Mutational analysis of a minibinder against an RsiG-like domain-containing protein

The binder covers a mostly helical surface of an RsiG-like domain-containing protein from Acidimicrobiales, where nonpolar side chains lie alongside loop backbone and several acidic residues. All structures and binding outcomes described here come from computation, and none from experiment.

The target sequence is: MPDPAELDDLTALSLEDVRARRDACVGEETGLSYLRRMVQGPLDIVRHELARRADGSGPSDLAGLVASLPETLGEQARPAGTGRLVQTLEPTDLDPELVAELGVIASAHRMAAVPEMSDADLTAFAEELRDFEGKVSALRQAAFDVIDALQAEITRRYRTGEASVETLLET

The starting design, a 66-residue minibinder, is: DDDDDDDLSEKERQMLMLAFSILWEMALKSGNPEDFEEFLNKKGDKFPPKVIKLLKKLFNYFIGRR

Here is the predicted structure of the unmutated complex.
């Protein structure tokens, strides 16, 4: 994952290299956006169970918990993708270490045990999920910042005359 | 179809947990609803309707709606 600090000398790169880096960062961002969405499901389920307990409801079984979830998950909290093109997720877009980390945190057995967890264990589970979401969100924001800087450099080169559409066609 | 309860038998809980693990793995790999539909085509008859209803709801939570 490119680090924003790596952007200090973009003017030294060829236009071809700037575009290649931008395209690579777009792929990485696509994978990070997917992982961010993926952790939000388990986190919503855990938060819902905590809210049910705070409202005076006792623990339920898994079927009762799932039945009580809202039918229209997060439509207001997840606006339709206006303003950005939807990218198809490619297998290479996913960082395998992040996928493995999420799988350990939110294993199937752990999710099935949510109704039976103590309040303390459930709160800790929510914190682990929130920490993972926070890490992925920060990485995703850093990728956007890199993409924006690379795009701004491309735009600058066309504005100043250092590059043009005709220049791109030259060998 | 009875409105008596949403309690699952122990067998149904085991089925739900197994199917949930498969669903979660599918979502981590692709997030593609067609994989869930293929799972239901191949394995759906092995699960009670109560379990299938819950699996569909869980899948919507993991991938969002299409």

Each variant is made from the best design so far, called the baseline, and compared with it. Mutations always refer to the binder, and target residues are marked as such.

The first variant carries L16P and L58S, replacing leucines that rest against target L62 and V66, respectively. Its predicted grip on the target is loosened. No reliable binding arrangement emerges. Proline may disrupt the second helix and serine gives up nonpolar surface, so either could contribute.

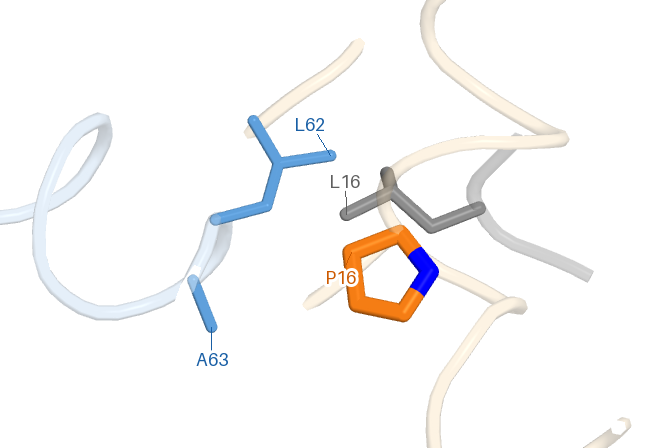
L16P is overlaid on the baseline pose near target L62 and A63, with the old side chain gray, the new one orange and target residues blue. Each close-up shows one of several predicted models, with close polar atoms joined by dashes; a bond that most other predictions lack is treated as absent in the text.

The next variant combines D3Y, at a position without lasting target contact, with S21V, where serine grazes target A108. Where these mutations are made, predicted affinity slips. The binder cannot be placed with confidence, possibly because branched valine suits this helical site less well than the smaller serine.

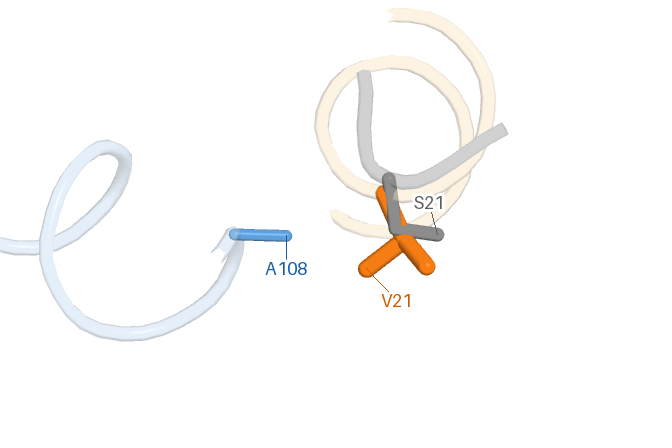
S21V is overlaid on the baseline pose beside target A108.

L8I, L28K, L54I and F62M alter nonpolar contacts. In the baseline, L8 meets target A63, L28 target M38 and L102, L54 target A63 and V66, and F62 target G41, P42 and I45. Modelled with the target, the variant appears to be a weaker binder, and its pose is uncertain. Placing charged lysine against a nonpolar patch is one plausible cause.

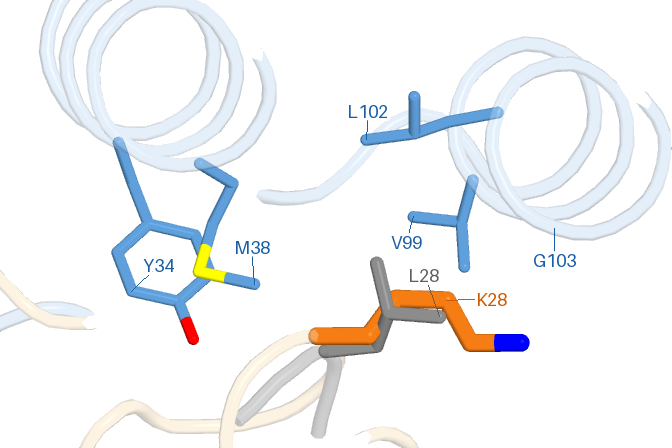
L28K is overlaid on the baseline pose near target M38, V99 and L102.

R13L, L16I, S30T and R65K come together. R13 lies against target D61 and L16 against target L62, while S30 skims target Y34 and L89 and R65 has no steady partner. The variant is predicted to engage the target about as strongly as the baseline, which is retained. In a shifted pose, L13 reaches target L62 as I16 loses contact, so the changes may offset each other.

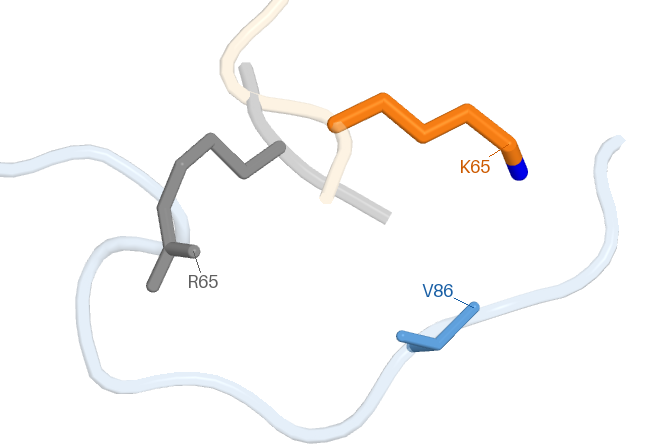
R65K is shown near target V86, with the baseline overlaid on the new pose.

R13E, F20Q, K57Y and G64A follow. R13 contacts target D61, F20 meets target A108 and M111, and G64 has no stable contact. K57 hydrogen-bonds to the backbone of target V66, A67 and L69 and forms a salt bridge with target E71. Of the two designs, the better predicted binder is the baseline. The variant has no dependable pose, which could reflect lost aromatic packing, lost lysine bonds or repulsion between E13 and target D61.

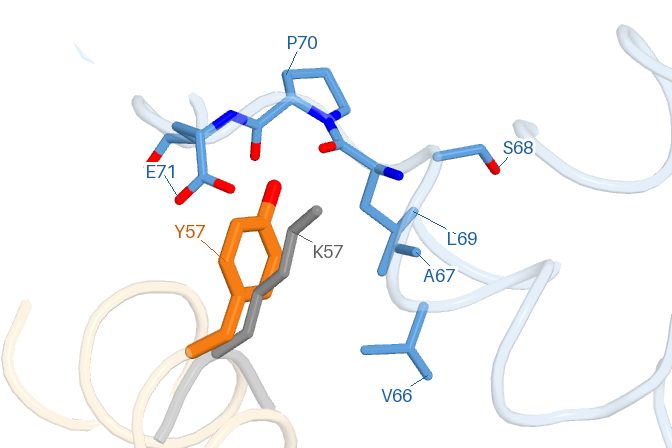
K57Y is overlaid on the baseline pose beside target V66 through T72.

The binder is next altered by D3Y and D6A, removing aspartates of which only D6 brushes the target, at A63. Its predicted grip stays about as it was, and the baseline stands. Neither new residue holds a contact, suggesting that these positions contribute little directly.

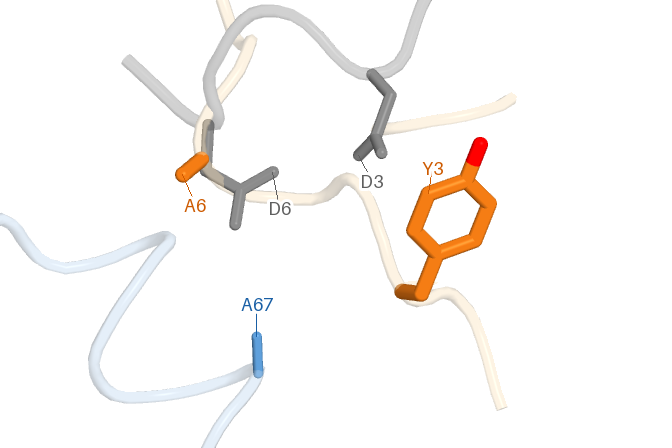
D6A and D3Y are shown with target A67.

D3Y is then paired with M17K, replacing a methionine that sits against target A112. With these mutations, predicted affinity is roughly preserved, and neither is adopted. The pose shifts, and K17 only skims target L62 and A112, so the methionine contact seems dispensable.

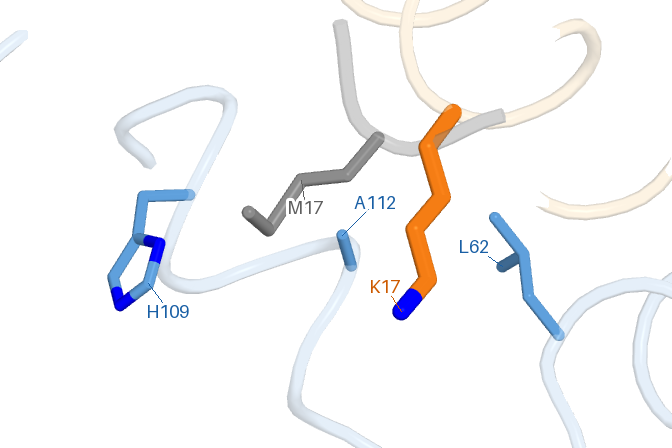
M17K is shown near target L62, H109 and A112.

Another variant joins D3Y, D6A, M15I and M17K. D3 and M15 lack steady contacts, D6 grazes target A63, and M17 meets target A112. In the modelled complex it appears to be a stronger binder, and it becomes the baseline. The new side chains touch the target lightly at most, but in the shifted pose F20 gains target L62 and W24 gains target A108. The benefit seems indirect, and could come from M15I or from the combination.

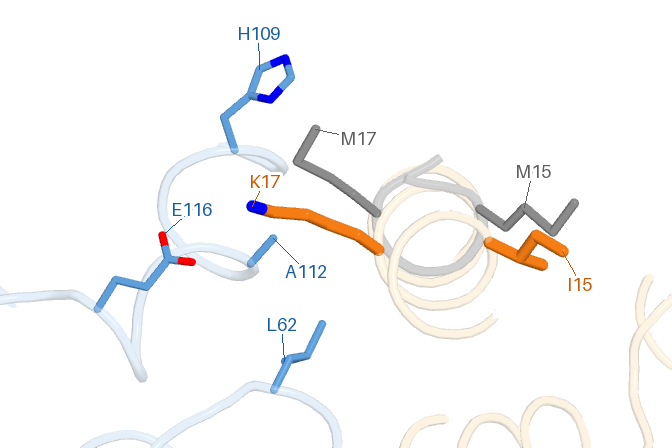
M17K and M15I are shown with target L62, H109, A112 and E116.

L16M and R66N replace a leucine against target L62 and A63 and an arginine that hydrogen-bonds to target Q40 and pairs with target D44. The variant is predicted to engage the target less strongly than the baseline. M16 meets target V66 instead, and N66 holds no contact. Short, neutral asparagine cannot keep the salt bridge, which may explain part of the loss.

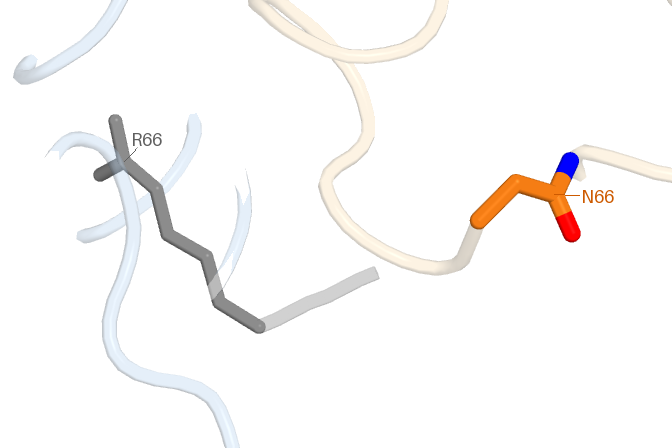
R66N is shown with the baseline overlaid on the new pose and no target residue close enough to draw.

D5I and G31I change residues in light contact, D5 with target A67 and G31 with target Y34 and L89. Of variant and baseline, neither is the clearly better predicted binder, so the baseline stays. I5 settles against target A67, and I31 against target Y34, L89, E90, P91 and L94. Losses elsewhere, including the backbone hydrogen bond from A27 to target Y34, may cancel the added packing.

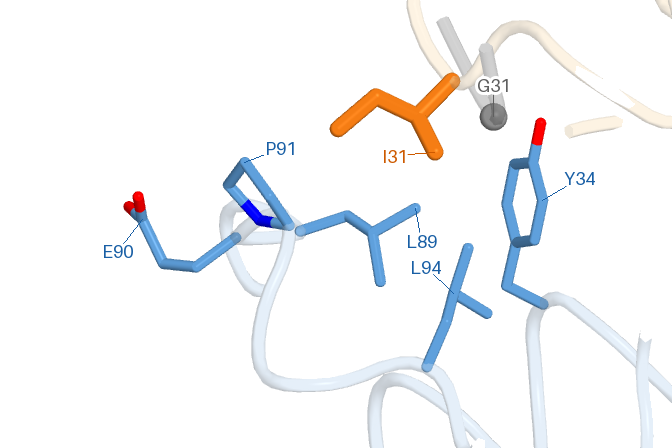
G31I is shown with target Y34, L89, E90, P91 and L94.

The binder is altered by A6D, R13K, K17L and A27L. A6 and K17 make only glancing contacts, R13 forms a salt bridge with target D61, and A27 meets target Y34 and M38. The predicted grip is loosened. K13 and L27 keep those partners and L17 rests on target A112, so local contacts offer little explanation. Losses elsewhere may matter, including the hydrogen bond from binder Y61 to the backbone of target P70.

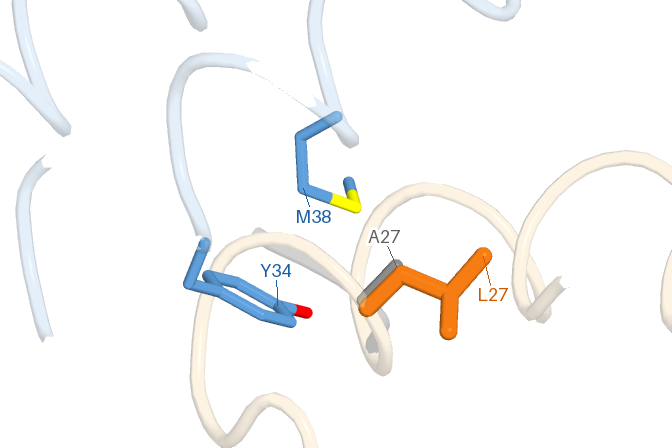
A27L is shown beside target Y34 and M38.

L16I, K17E, L54F and L58F change three leucines that together cover target L62, A63, V66 and A67, and a lysine that grazes target L62 and A112. Where they are made, predicted affinity falls sharply. No reliable pose remains. The phenylalanines may crowd the target helix, and E17 may be repelled by target E116.

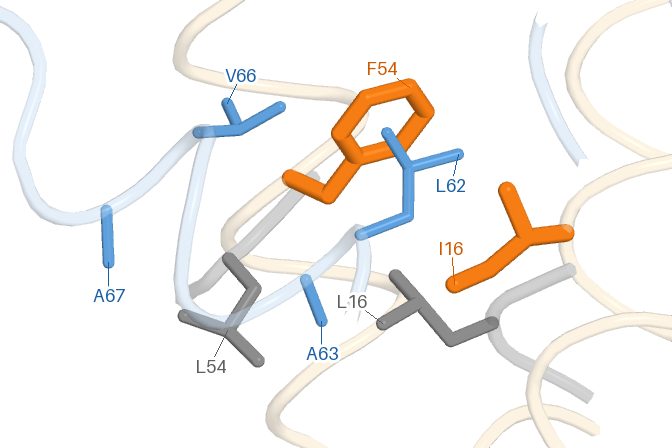
L54F and L16I are shown with target L62, A63, V66 and A67.

D2E, R13L, K17R and A27S affect light contacts at D2 and K17, the R13 salt bridge to target D61, and the A27 contacts with target Y34 and M38. As modelled, this variant appears to be a far weaker binder, with no well-defined placement. Losing the salt bridge may contribute, although R13L was tolerated in an earlier combination.

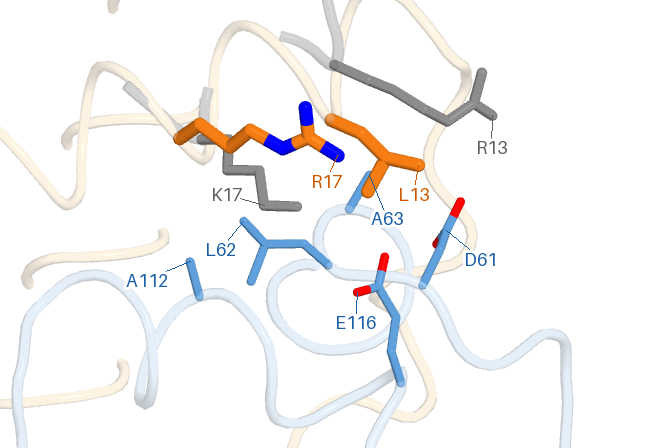
K17R and R13L are overlaid on the baseline pose near target D61, L62, A112 and E116.

F20R and K57M replace a ring lying against target L62, M111 and A112 and a lysine bonded to the backbone of target V66, A67 and L69. The variant is predicted to engage the target far less strongly than the baseline. Its pose is unresolved. Arginine brings charge to a nonpolar patch and the methionine side chain cannot donate those hydrogen bonds, so both are plausible causes.

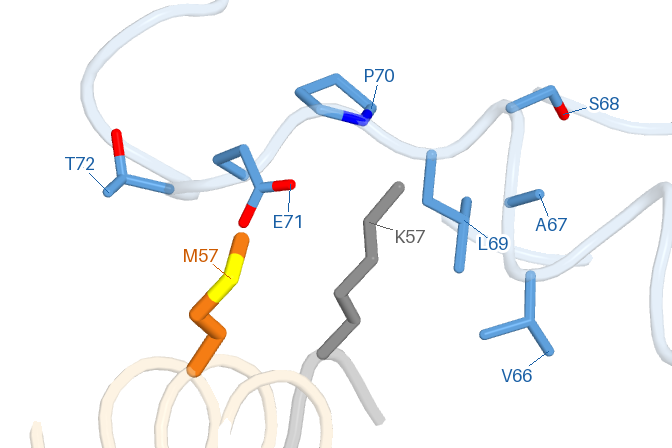
K57M is overlaid on the baseline pose beside target V66 through T72.

S9N and F62M change a loop serine without a steady partner and a phenylalanine against target I45. Of the two designs, the better predicted binder is the variant, which becomes the baseline. M62 reaches target P42 and M111, perhaps because its flexible chain fits where a rigid ring does not. F62M also appeared in an earlier, weaker variant, however, and its effect is not separated from that of S9N.

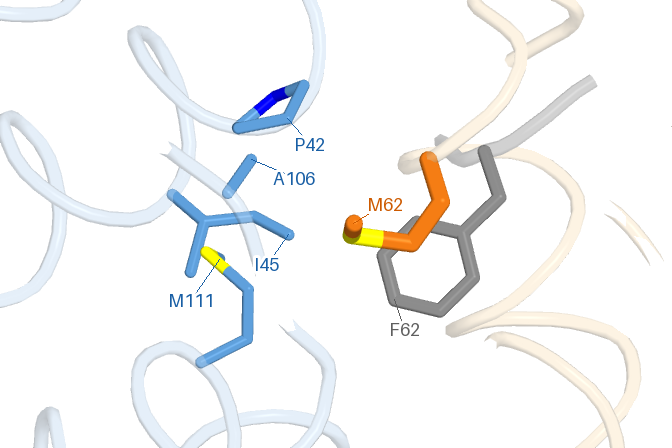
F62M is shown with target P42, I45, A106 and M111.

The binder is then altered by S21V and E25N. S21 brushes target A108, and E25 has no lasting contact. The predicted grip is greatly loosened, and no trustworthy pose is found. Both variants containing S21V fare worse, suggesting limited room beside target A108, though neither tests it alone.

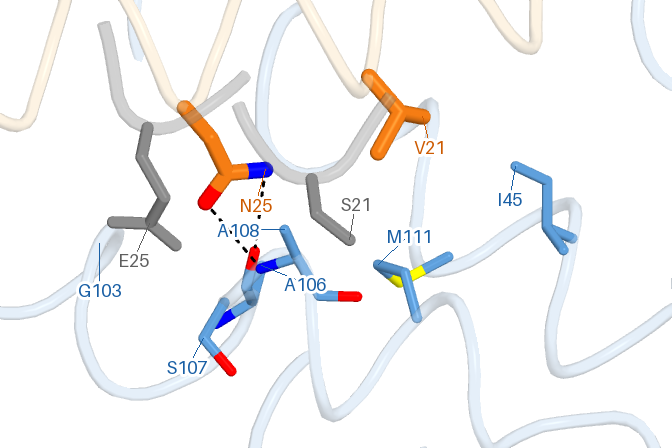
E25N and S21V are shown near target A106, S107, A108 and M111.

W24M, L58I, M62I and R66I are made together. W24 contacts target M38 and A108 and hydrogen-bonds to the backbone of target A106. L58 meets target L62 and V66, M62 meets target P42 and M111, and R66 pairs with target D44. With these mutations, predicted affinity drops steeply. The isoleucines all find contacts in a shifted pose, but M24 only skims target A106 and M111. Loss of the tryptophan interactions and the salt bridge probably outweighs the new packing.

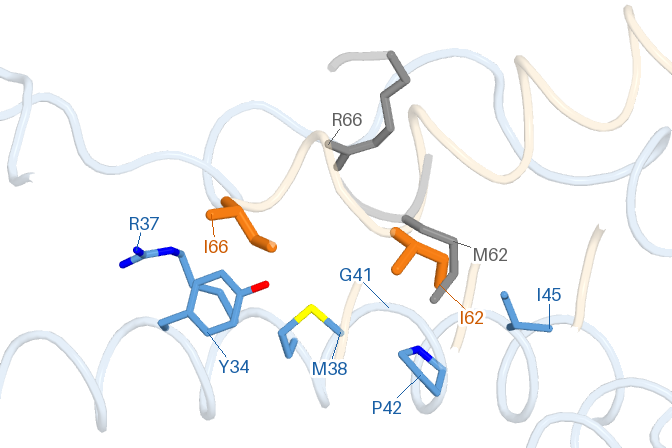
R66I and M62I are shown near target Y34, M38, G41 and P42, with the baseline overlaid on the new pose.

L23V and N60D change two residues without steady target contacts. Modelled in the complex, this variant appears to be a stronger binder, and both mutations are carried forward. The pose shifts, the backbone of D60 hydrogen-bonds to target T72, and F20 gains target L62 and A112 while leaving target A108. V23 holds no contact and the new bond uses backbone, so the gain may reflect how the whole binder sits.

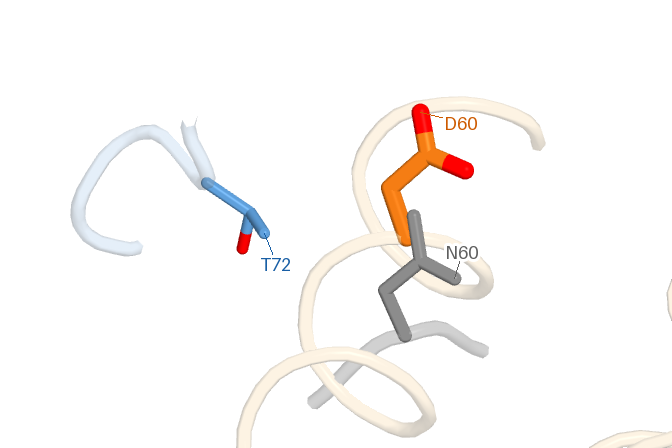
N60D is shown beside target T72.

F20L and L28E replace the ring against target L62, V66, M111 and A112 and the leucine against target L102. The variant is predicted to engage the target far less strongly than the baseline. In a shifted pose, L20 retains only target L62, while E28 meets target M38 and bonds through its backbone to target Y34. A smaller side chain at position 20 and a charge at position 28 probably both erode nonpolar packing.

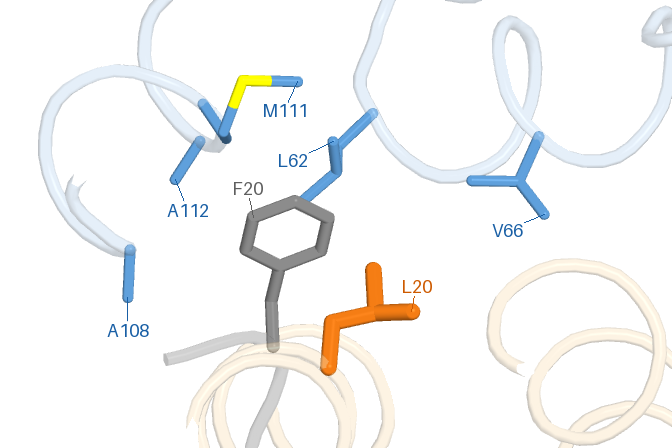
F20L is shown with target L62, V66, A108, M111 and A112.

The best design overall carries D3Y, D6A, S9N, M15I, M17K, L23V, N60D and F62M. It is predicted to bind far better than the starting design, and its interface is modelled with confidence.

Its sequence is: DDYDDADLNEKERQILKLAFSIVWEMALKSGNPEDFEEFLNKKGDKFPPKVIKLLKKLFDYMIGRR

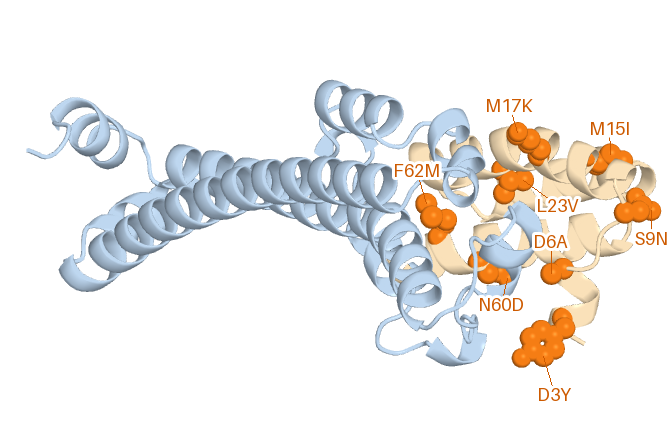
The final complex is shown with the target pale blue, the binder pale orange and side chains that differ from the start as orange spheres.

The predictions favor a nonpolar interface built around two aromatic residues of the binder's second helix. F20 spans target L62, V66, M111 and A112, and W24 lies against target P42, I45, A108 and M111 while hydrogen-bonding to the backbone of target A106. Leucines suit binder positions 16 and 54, along the target helix from L62 to A67, and position 28, against target L102. Binder Y61 covers target I45, L69 and P70, and flexible M62 sits beside target G41.

Around this core, the predictions favor long, positively charged side chains. Binder K57 bonds to the backbone of target A67 and L69 and pairs with target E71, K17 pairs with target E116, and R65 with target D44, while R66 hydrogen-bonds to target Y34. They disfavor charge at binder positions 20 and 28, loss of the rings at 20 and 24, valine at 21, proline at 16, and replacement of L54, K57, L58 or R66. Because every variant carries several mutations, these preferences remain inferences. Each predicted gain keeps F20, W24 and K57 and includes changes at positions with little direct contact, whereas extra nonpolar contact alone does not ensure improvement.